# A nanobody against a two-component response regulator

The nanobody covered a largely helical face of a two-component response regulator from Erythrobacteraceae, where exposed hydrophobic side chains lay beside charged residues and adjoining loops. Every structure and outcome here came from a model's prediction of the interface, and none from an experiment.

Target sequence, possibly a single domain of the protein: MKRIMVVDDEALVLFDLVMTVEDLGYEVFCDSISVPDALECLGDDCPDAALLDIDVGGTLVWPLARVLKERGCPIAFVSANGAHQELKGEFADAGFIDKPASSDQIGMTLERLLGTAQVEPQAIAARA

Starting nanobody: EVQLVESGGGLVQAGGSLRLSCVASGIIVEDDQMAWYRQPPGNERDWVATIQGDFTYDRDSVKGRFTVSRDNAKNTLYLQMNSLEPEDTATYYCFDEDEEIWGQGTLVTVSS

This is the structural model for those sequences.
Amino acid sequence: MKRIMVVDDEALVLFDLVMTVEDLGYEVFCDSISVPDALECLGDDCPDAALLDIDVGGTLVWPLARVLKERGCPIAFVSANGAHQELKGEFADAGFIDKPASSDQIGMTLERLLGTAQVEPQAIAARA
Amino acid sequence: EVQLVESGGGLVQAGGSLRLSCVASGIIVEDDQMAWYRQPPGNERDWVATIQGDFTYDRDSVKGRFTVSRDNAKNTLYLQMNSLEPEDTATYYCFDEDEEIWGQGTLVTVSS
Repeated sequence: MKRIMVVDDEALVLFDLVMTVEDLGYEVFCDSISVPDALECLGDDCPDAALLDIDVGGTLVWPLARVLKERGCPIAFVSANGAHQELKGEFADAGFIDKPASSDQIGMTLERLLGTAQVEPQAIAARA
Repeated sequence: EVQLVESGGGLVQAGGSLRLSCVASGIIVEDDQMAWYRQPPGNERDWVATIQGDFTYDRDSVKGRFTVSRDNAKNTLYLQMNSLEPEDTATYYCFDEDEEIWGQGTLVTVSS
């Protein structure tokens, strides 16, 4: 079963995202409302994909996203603000879903992230 | 106008240490999410470390060797680099993640 990390500081949005991901047939791994808690839960792991809000309780998600990218984990951002410089450069290859996210958008995005066969994230993440 | 000015780069032997500084104006370093990046010769700019509030974050390859910190009274961001290796050779940049403003960079060369 594919494992999906989900991060959003708004509890009702996070709950809705978690429910949507589970209804699509995926396992939710490390659902968190803050960047520090998400990183603690992540540890040295690499989920199959991550859905990340950008502004997480006044903290920009970039440190978590950078750790995930370094480990080869596919990322999509779920945000009301798509104007960040990082989305055009550092994360230009990441998925993006405008809030409010529909279950169709989430499903299509996860299928694309999980179906991409360019580089195996698990082979890269075998390093400690 | 926001300005970020890095200093403290130079030539150092492998195993050595350097402390980089980034003096800020037009923002309050304590209030913003601040980062260090580096650009090795001929390569893309890579994230190194971020500080926000009481939390610090660093890339796996520098964990335990580099420490990001700040001095609020001086409105200055620091990067303490220990146990330097030749692969740490790069131009190091200060970046304000909230304002999306870059500094000019300071060159660090680590020789074997």

Numbering runs sequentially along each chain and follows no antibody scheme. All substitutions were in the binder, and each variant was made from and compared with the current lead, initially the starting nanobody.

## 1. Y57->P and E97->I

Y57->P in CDR2 with E97->I in CDR3 was predicted to be strongly deleterious. Y57 had rested on target V35, L39 and P63, while E97 lay against target W62 and formed a salt bridge with target R66. Isoleucine cannot pair with arginine, and proline restricts the backbone, but the variant could not be placed reliably enough to tell which mattered.

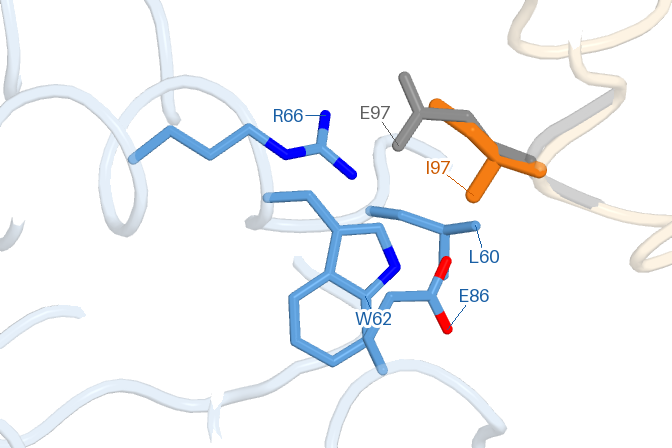
E97->I overlaid on the earlier pose near target W62, R66 and E86, with the old side chain gray, the new one orange and target residues blue. The close-ups each come from a single predicted structure, whose polar contacts are dashed; the description keeps to bonds found in a majority of the models.

## 2. F55->P and D98->P

The variant carrying F55->P in CDR2 and D98->P in CDR3 ranked far worse and had no convincing binding mode. F55 had packed against target P36, and D98 had only grazed target L60. Proline may have distorted either loop.

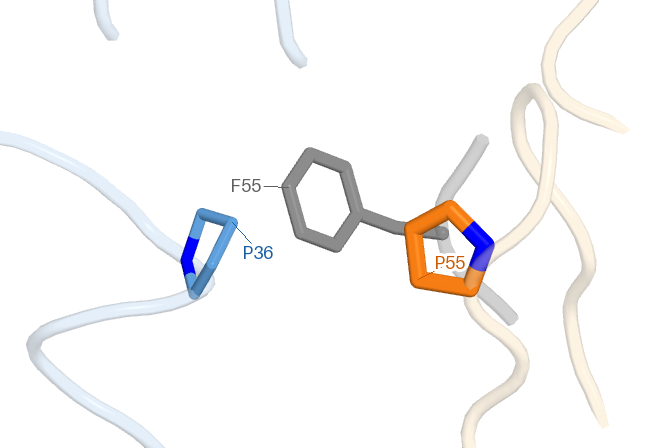
F55->P beside target P36.

## 3. Y57->R and R59->Y

Combining Y57->R and R59->Y in CDR2 gave a much poorer predicted binder, with no dependable pose. The first put a charge where tyrosine had covered target V35, L39 and P63. The second removed the charge that had paired with target E70. Either could have been costly.

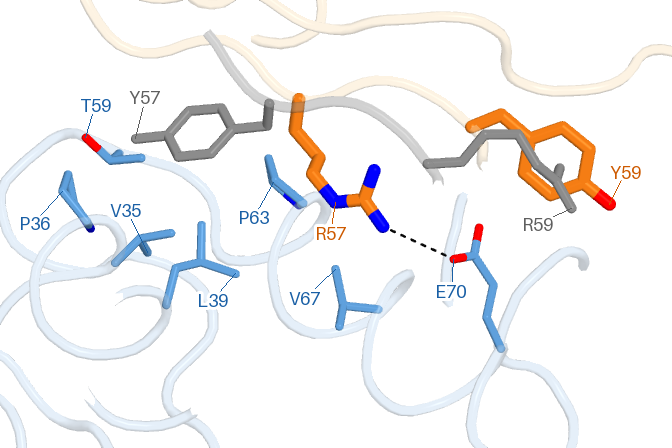
Y57->R and R59->Y with target V35, L39, P63 and E70.

## 4. T50->V and Y57->F

T50->V and Y57->F, both in CDR2, also ranked far worse, leaving the pose uncertain. Each removed a hydroxyl while roughly preserving shape. T50 had touched target P63 and hydrogen-bonded to target R66, a bond valine cannot make, although the pairing left the cause open.

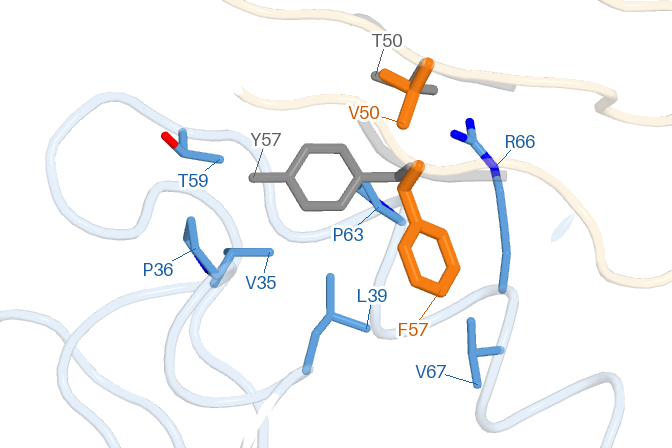
T50->V and Y57->F near target V35, L39, P63 and R66.

## 5. Q52->D and E97->D

Q52->D in CDR2 together with E97->D was predicted to be beneficial, and both were carried into the new lead. The shorter D97 kept its contact with target W62 and its salt bridge to target R66, still near the like charge of target E86. D52 lost the glutamine's hydrogen bond to target T59, and binder Q33 shifted its packing from target L60 to P63. These contacts did not readily explain the gain.

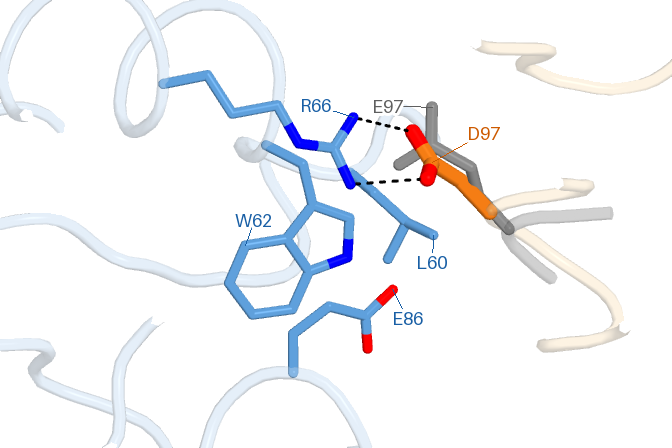
E97->D among target L60, W62, R66 and E86.

## 6. Q33->D and R59->A

With Q33->D in CDR1 and R59->A, the design ranked far below the current lead and could not be positioned confidently. Q33 had hydrogen-bonded to the backbone of target L60, and aspartate is shorter and lacks its amide donor. Alanine also gave up the salt bridge to target E70.

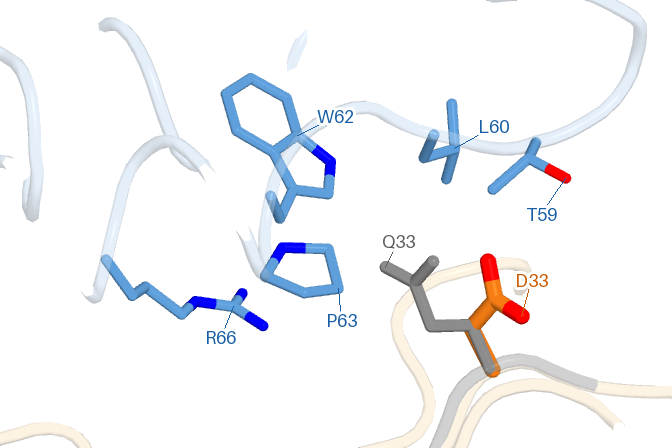
Q33->D overlaid on the earlier pose near target T59, L60 and P63.

## 7. F55->W and D97->N

The pair F55->W and D97->N was predicted to be highly deleterious, and no reliable complex emerged. Tryptophan added bulk at target P36. Asparagine kept the size of D97 but not the charge that paired with target R66, so crowding or a lost salt bridge could have been responsible.

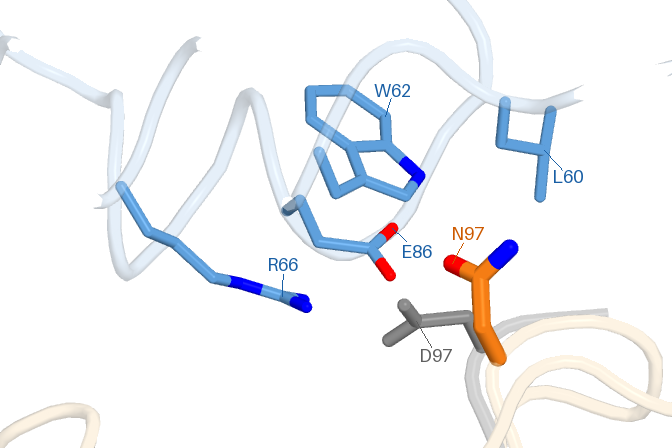
D97->N overlaid on the earlier pose near target W62, R66 and E86.

## 8. Q33->E and F95->W

Q33->E with F95->W in CDR3 made a far poorer predicted binder whose placement was unresolved. Glutamate matched the reach of Q33 but could not donate a hydrogen bond to the backbone of target L60. F95 had only brushed target R66, Q85 and E86, and a larger ring may have fitted badly there.

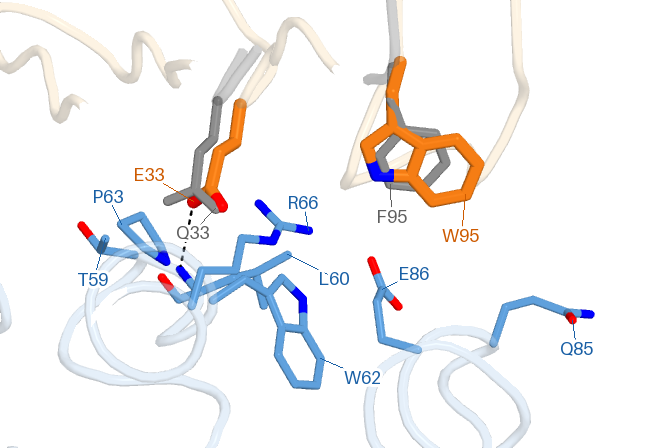
Q33->E and F95->W with target L60, R66, Q85 and E86.

## 9. F95->S and E100->P

The CDR3 substitutions F95->S and E100->P ranked better, and both joined the current lead. Neither new residue touched the target consistently. E100 had hydrogen-bonded to target Q85 but sat near target E86, so relief of repulsion may have helped. Elsewhere, binder Y37 let go of target E90, Q33 returned from target P63 to L60, W47 packed against target P63, and D52 gained a hydrogen bond to target T59.

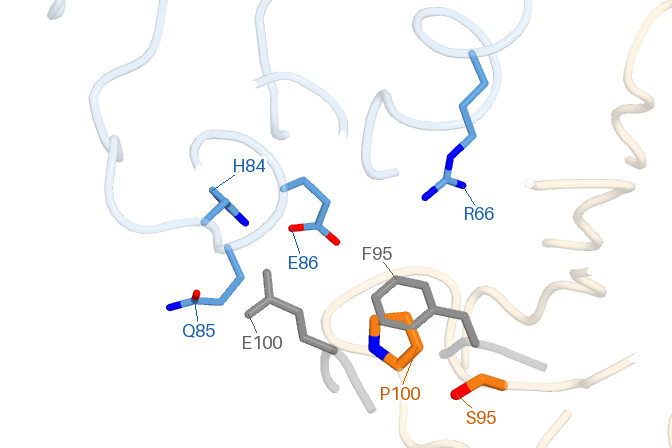
F95->S and E100->P near target R66, H84, Q85 and E86.

## 10. F55->D and D98->H

Introducing F55->D and D98->H was predicted to be strongly deleterious. Aspartate scarcely reached target P36. In the current lead, D98 lay on target L60 and hydrogen-bonded to target W62, and histidine kept only the packing. Binder W47 also left target P63. Restored hydrogen bonds from binder Y37 to target E90 and binder T50 to target R66 apparently did not compensate.

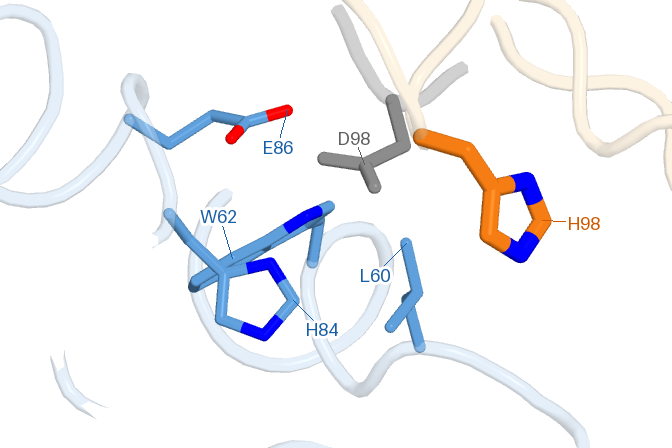
D98->H with target L60, W62 and E86.

## 11. F55->Q and R59->Y

The F55->Q and R59->Y variant ranked far worse. Glutamine still met target P36, and tyrosine lay against target R66 and E70, but the salt bridge to E70 was gone. This suggested that packing could not replace charge at binder position 59, though losing the F55 ring may also have counted.

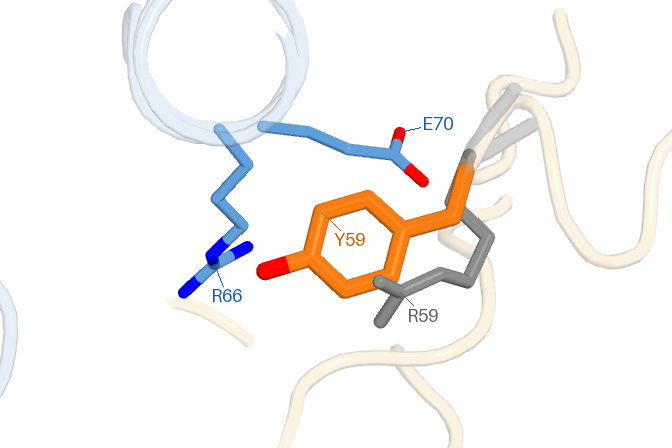
R59->Y beside target R66 and E70.

## 12. T50->A and F55->L

T50->A with F55->L yielded a much poorer predicted binder and no trustworthy pose. Both side chains became smaller, plausibly thinning the cover that T50 gave target P63 and F55 gave target P36.

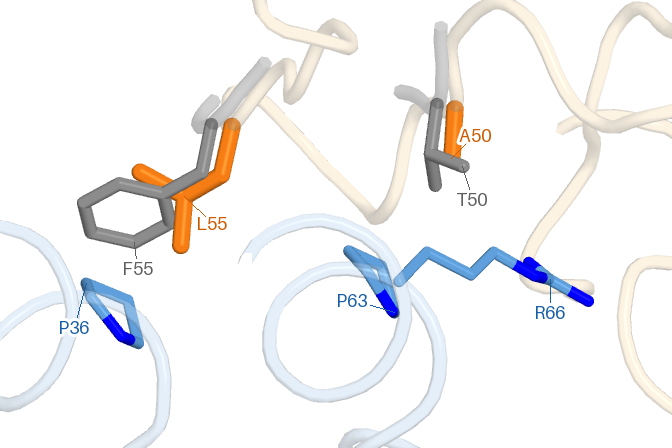
T50->A and F55->L near target P36, P63 and R66.

## 13. D52->S and Y57->G

Together, D52->S and Y57->G were predicted to be neutral, so the current lead stayed. Serine lost the hydrogen bond to target T59, and glycine abandoned the tyrosine's packing on target V35, P36, L39 and P63. However, binder F55 spread onto target V35, L39 and P63. One aromatic ring seemed able to cover this hydrophobic patch once its neighbor made room.

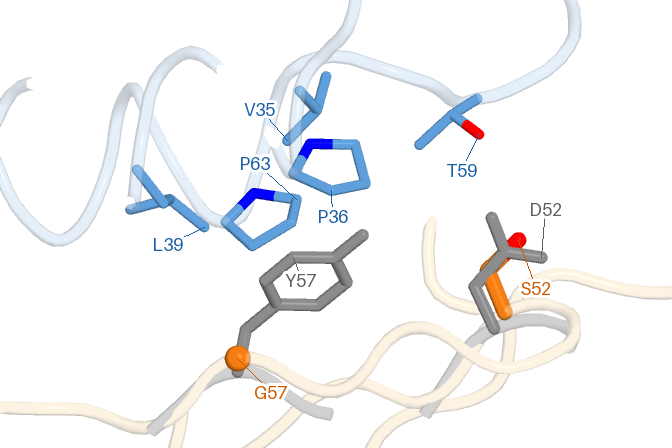
D52->S and Y57->G with target V35, P36, L39, T59 and P63.

## 14. D52->G and F55->N

The design bearing D52->G and F55->N ranked about level with the current lead and was not kept. Glycine lost touch with target T59, asparagine still packed against target P36, and binder D97 regained contact with target W62. With Y57 present, a ring at binder position 55 was apparently not essential, although the contacts did not show why asparagine was tolerated here.

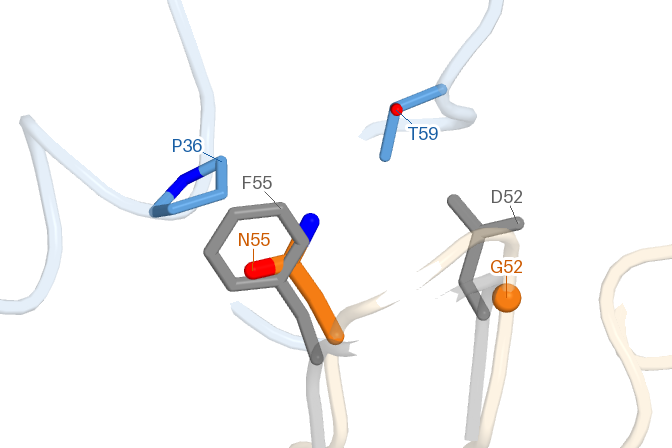
D52->G and F55->N beside target P36 and T59.

## 15. R59->A and D98->I

Pairing R59->A with D98->I was predicted to be severely deleterious. Alanine hardly reached target E70, and isoleucine stayed on target L60 without bonding to target W62. Removing the close approach of D98 to acidic target E86 seemed not to offset the lost polar interactions.

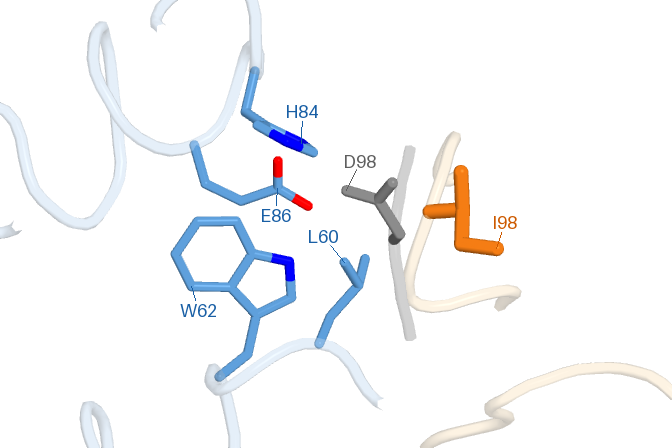
D98->I with target L60, W62 and E86.

## 16. F55->I and D98->E

F55->I and D98->E ranked worse. Isoleucine retained contact with target P36, and glutamate with target L60, but the hydrogen bond to target W62 disappeared even though the charge was unchanged. That bond may have depended on the shorter reach of aspartate.

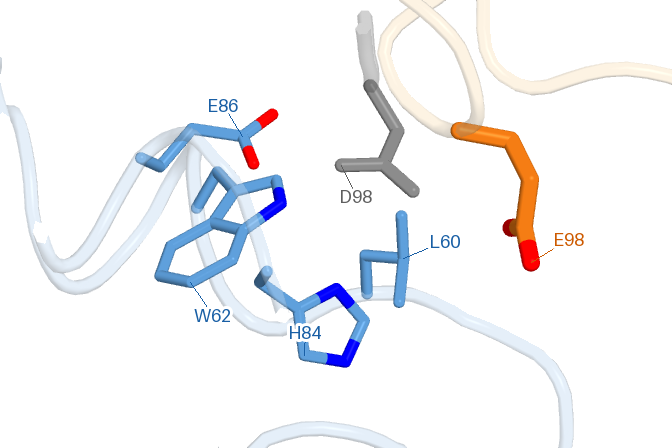
D98->E with target L60, W62 and E86.

## 17. Y57->A and D58->F

The CDR2 pair Y57->A and D58->F gave a better predicted binder and became the current lead. Alanine only skimmed target L39 and P63, while binder F55 again extended over target V35, L39 and P63. F58, like the aspartate before it, made only a glancing contact with target V67. Because the same repacking had accompanied a neutral result in variant 13, it could not alone account for the gain.

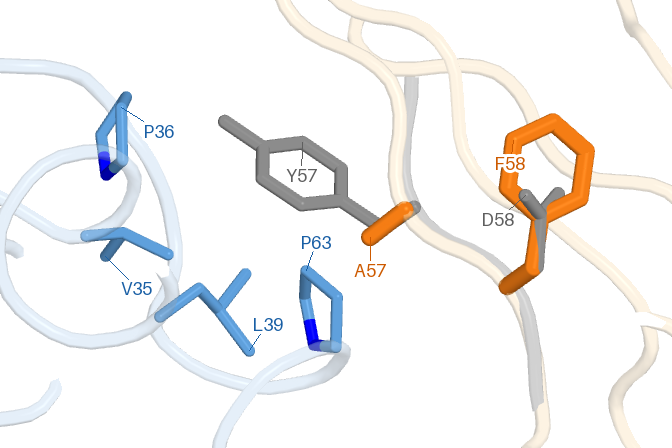
Y57->A and D58->F near target V35, P36, L39 and P63.

## 18. Q33->E and F55->D

The combination of Q33->E and F55->D ranked far worse, with no credible pose. It removed the amide that bonded to the backbone of target L60 and put a carboxylate where F55 had covered the hydrophobic patch. Both new charges were probably poorly matched to their surroundings.

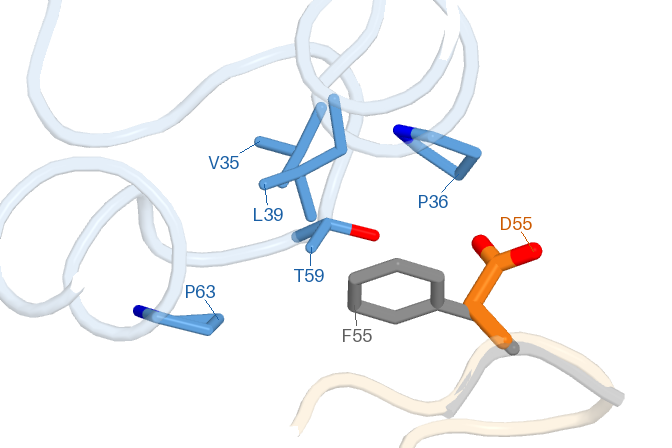
F55->D overlaid on the earlier pose near target V35, P36, L39 and P63.

## 19. F55->Y and D97->S

F55->Y with D97->S was predicted to be strongly deleterious, and the binder's position became uncertain. Tyrosine added a hydroxyl to the ring lying on the hydrophobic patch, while serine removed the charge facing target R66. Their effects could not be separated.

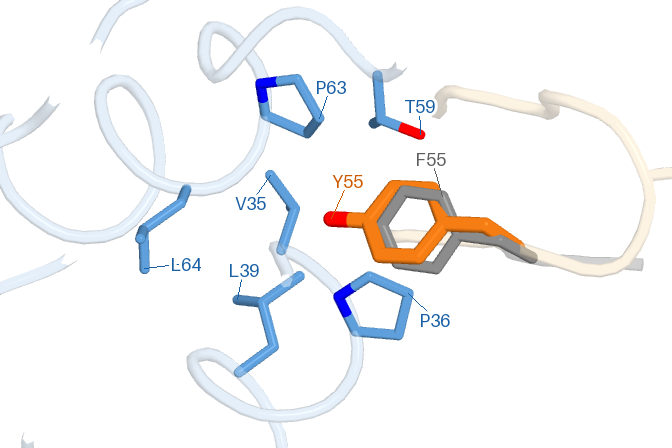
F55->Y overlaid on the earlier pose near target V35, P36, L39, P63 and L64.

## The best design and what the target favored

Variant 17 was the best overall, ranking far above the start with a confidently predicted interface. It carried Q52->D, Y57->A, D58->F, F95->S, E97->D and E100->P.

Its sequence: EVQLVESGGGLVQAGGSLRLSCVASGIIVEDDQMAWYRQPPGNERDWVATIDGDFTAFRDSVKGRFTVSRDNAKNTLYLQMNSLEPEDTATYYCSDDDEPIWGQGTLVTVSS

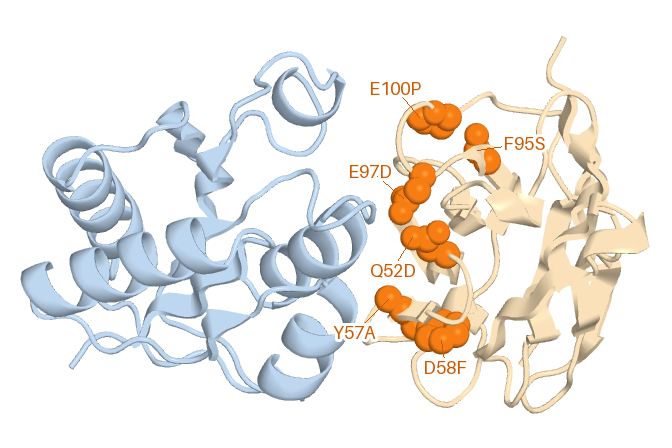
The final complex, with the target pale blue, the binder pale orange and side chains that differ from the start as orange spheres.

Since substitutions always came in pairs, preferences at single positions remained inferences. The predictions favored hydrophobic cover over target V35, P36, L39 and P63, finally supplied by binder F55 beside a small residue at position 57. Binder T50 and framework W47 also packed on target P63, with W47 extending to target R66 and V67.

Around this patch, they favored complementary charges: binder R59 against target E70, framework D60 against target R71, and a short acid at binder position 97 against target R66. Binder Q33 suited the backbone of target L60, and D98 suited target W62. The hydrogen bond from binder D52 to target T59 appeared dispensable, as did the contacts of binder E100 with target Q85.

The predictions argued against acids at binder positions 33 and 55, against losing the charge at 59 or 97, and against replacing T50 or D98, since every variant with such a substitution ranked worse than the lead it came from.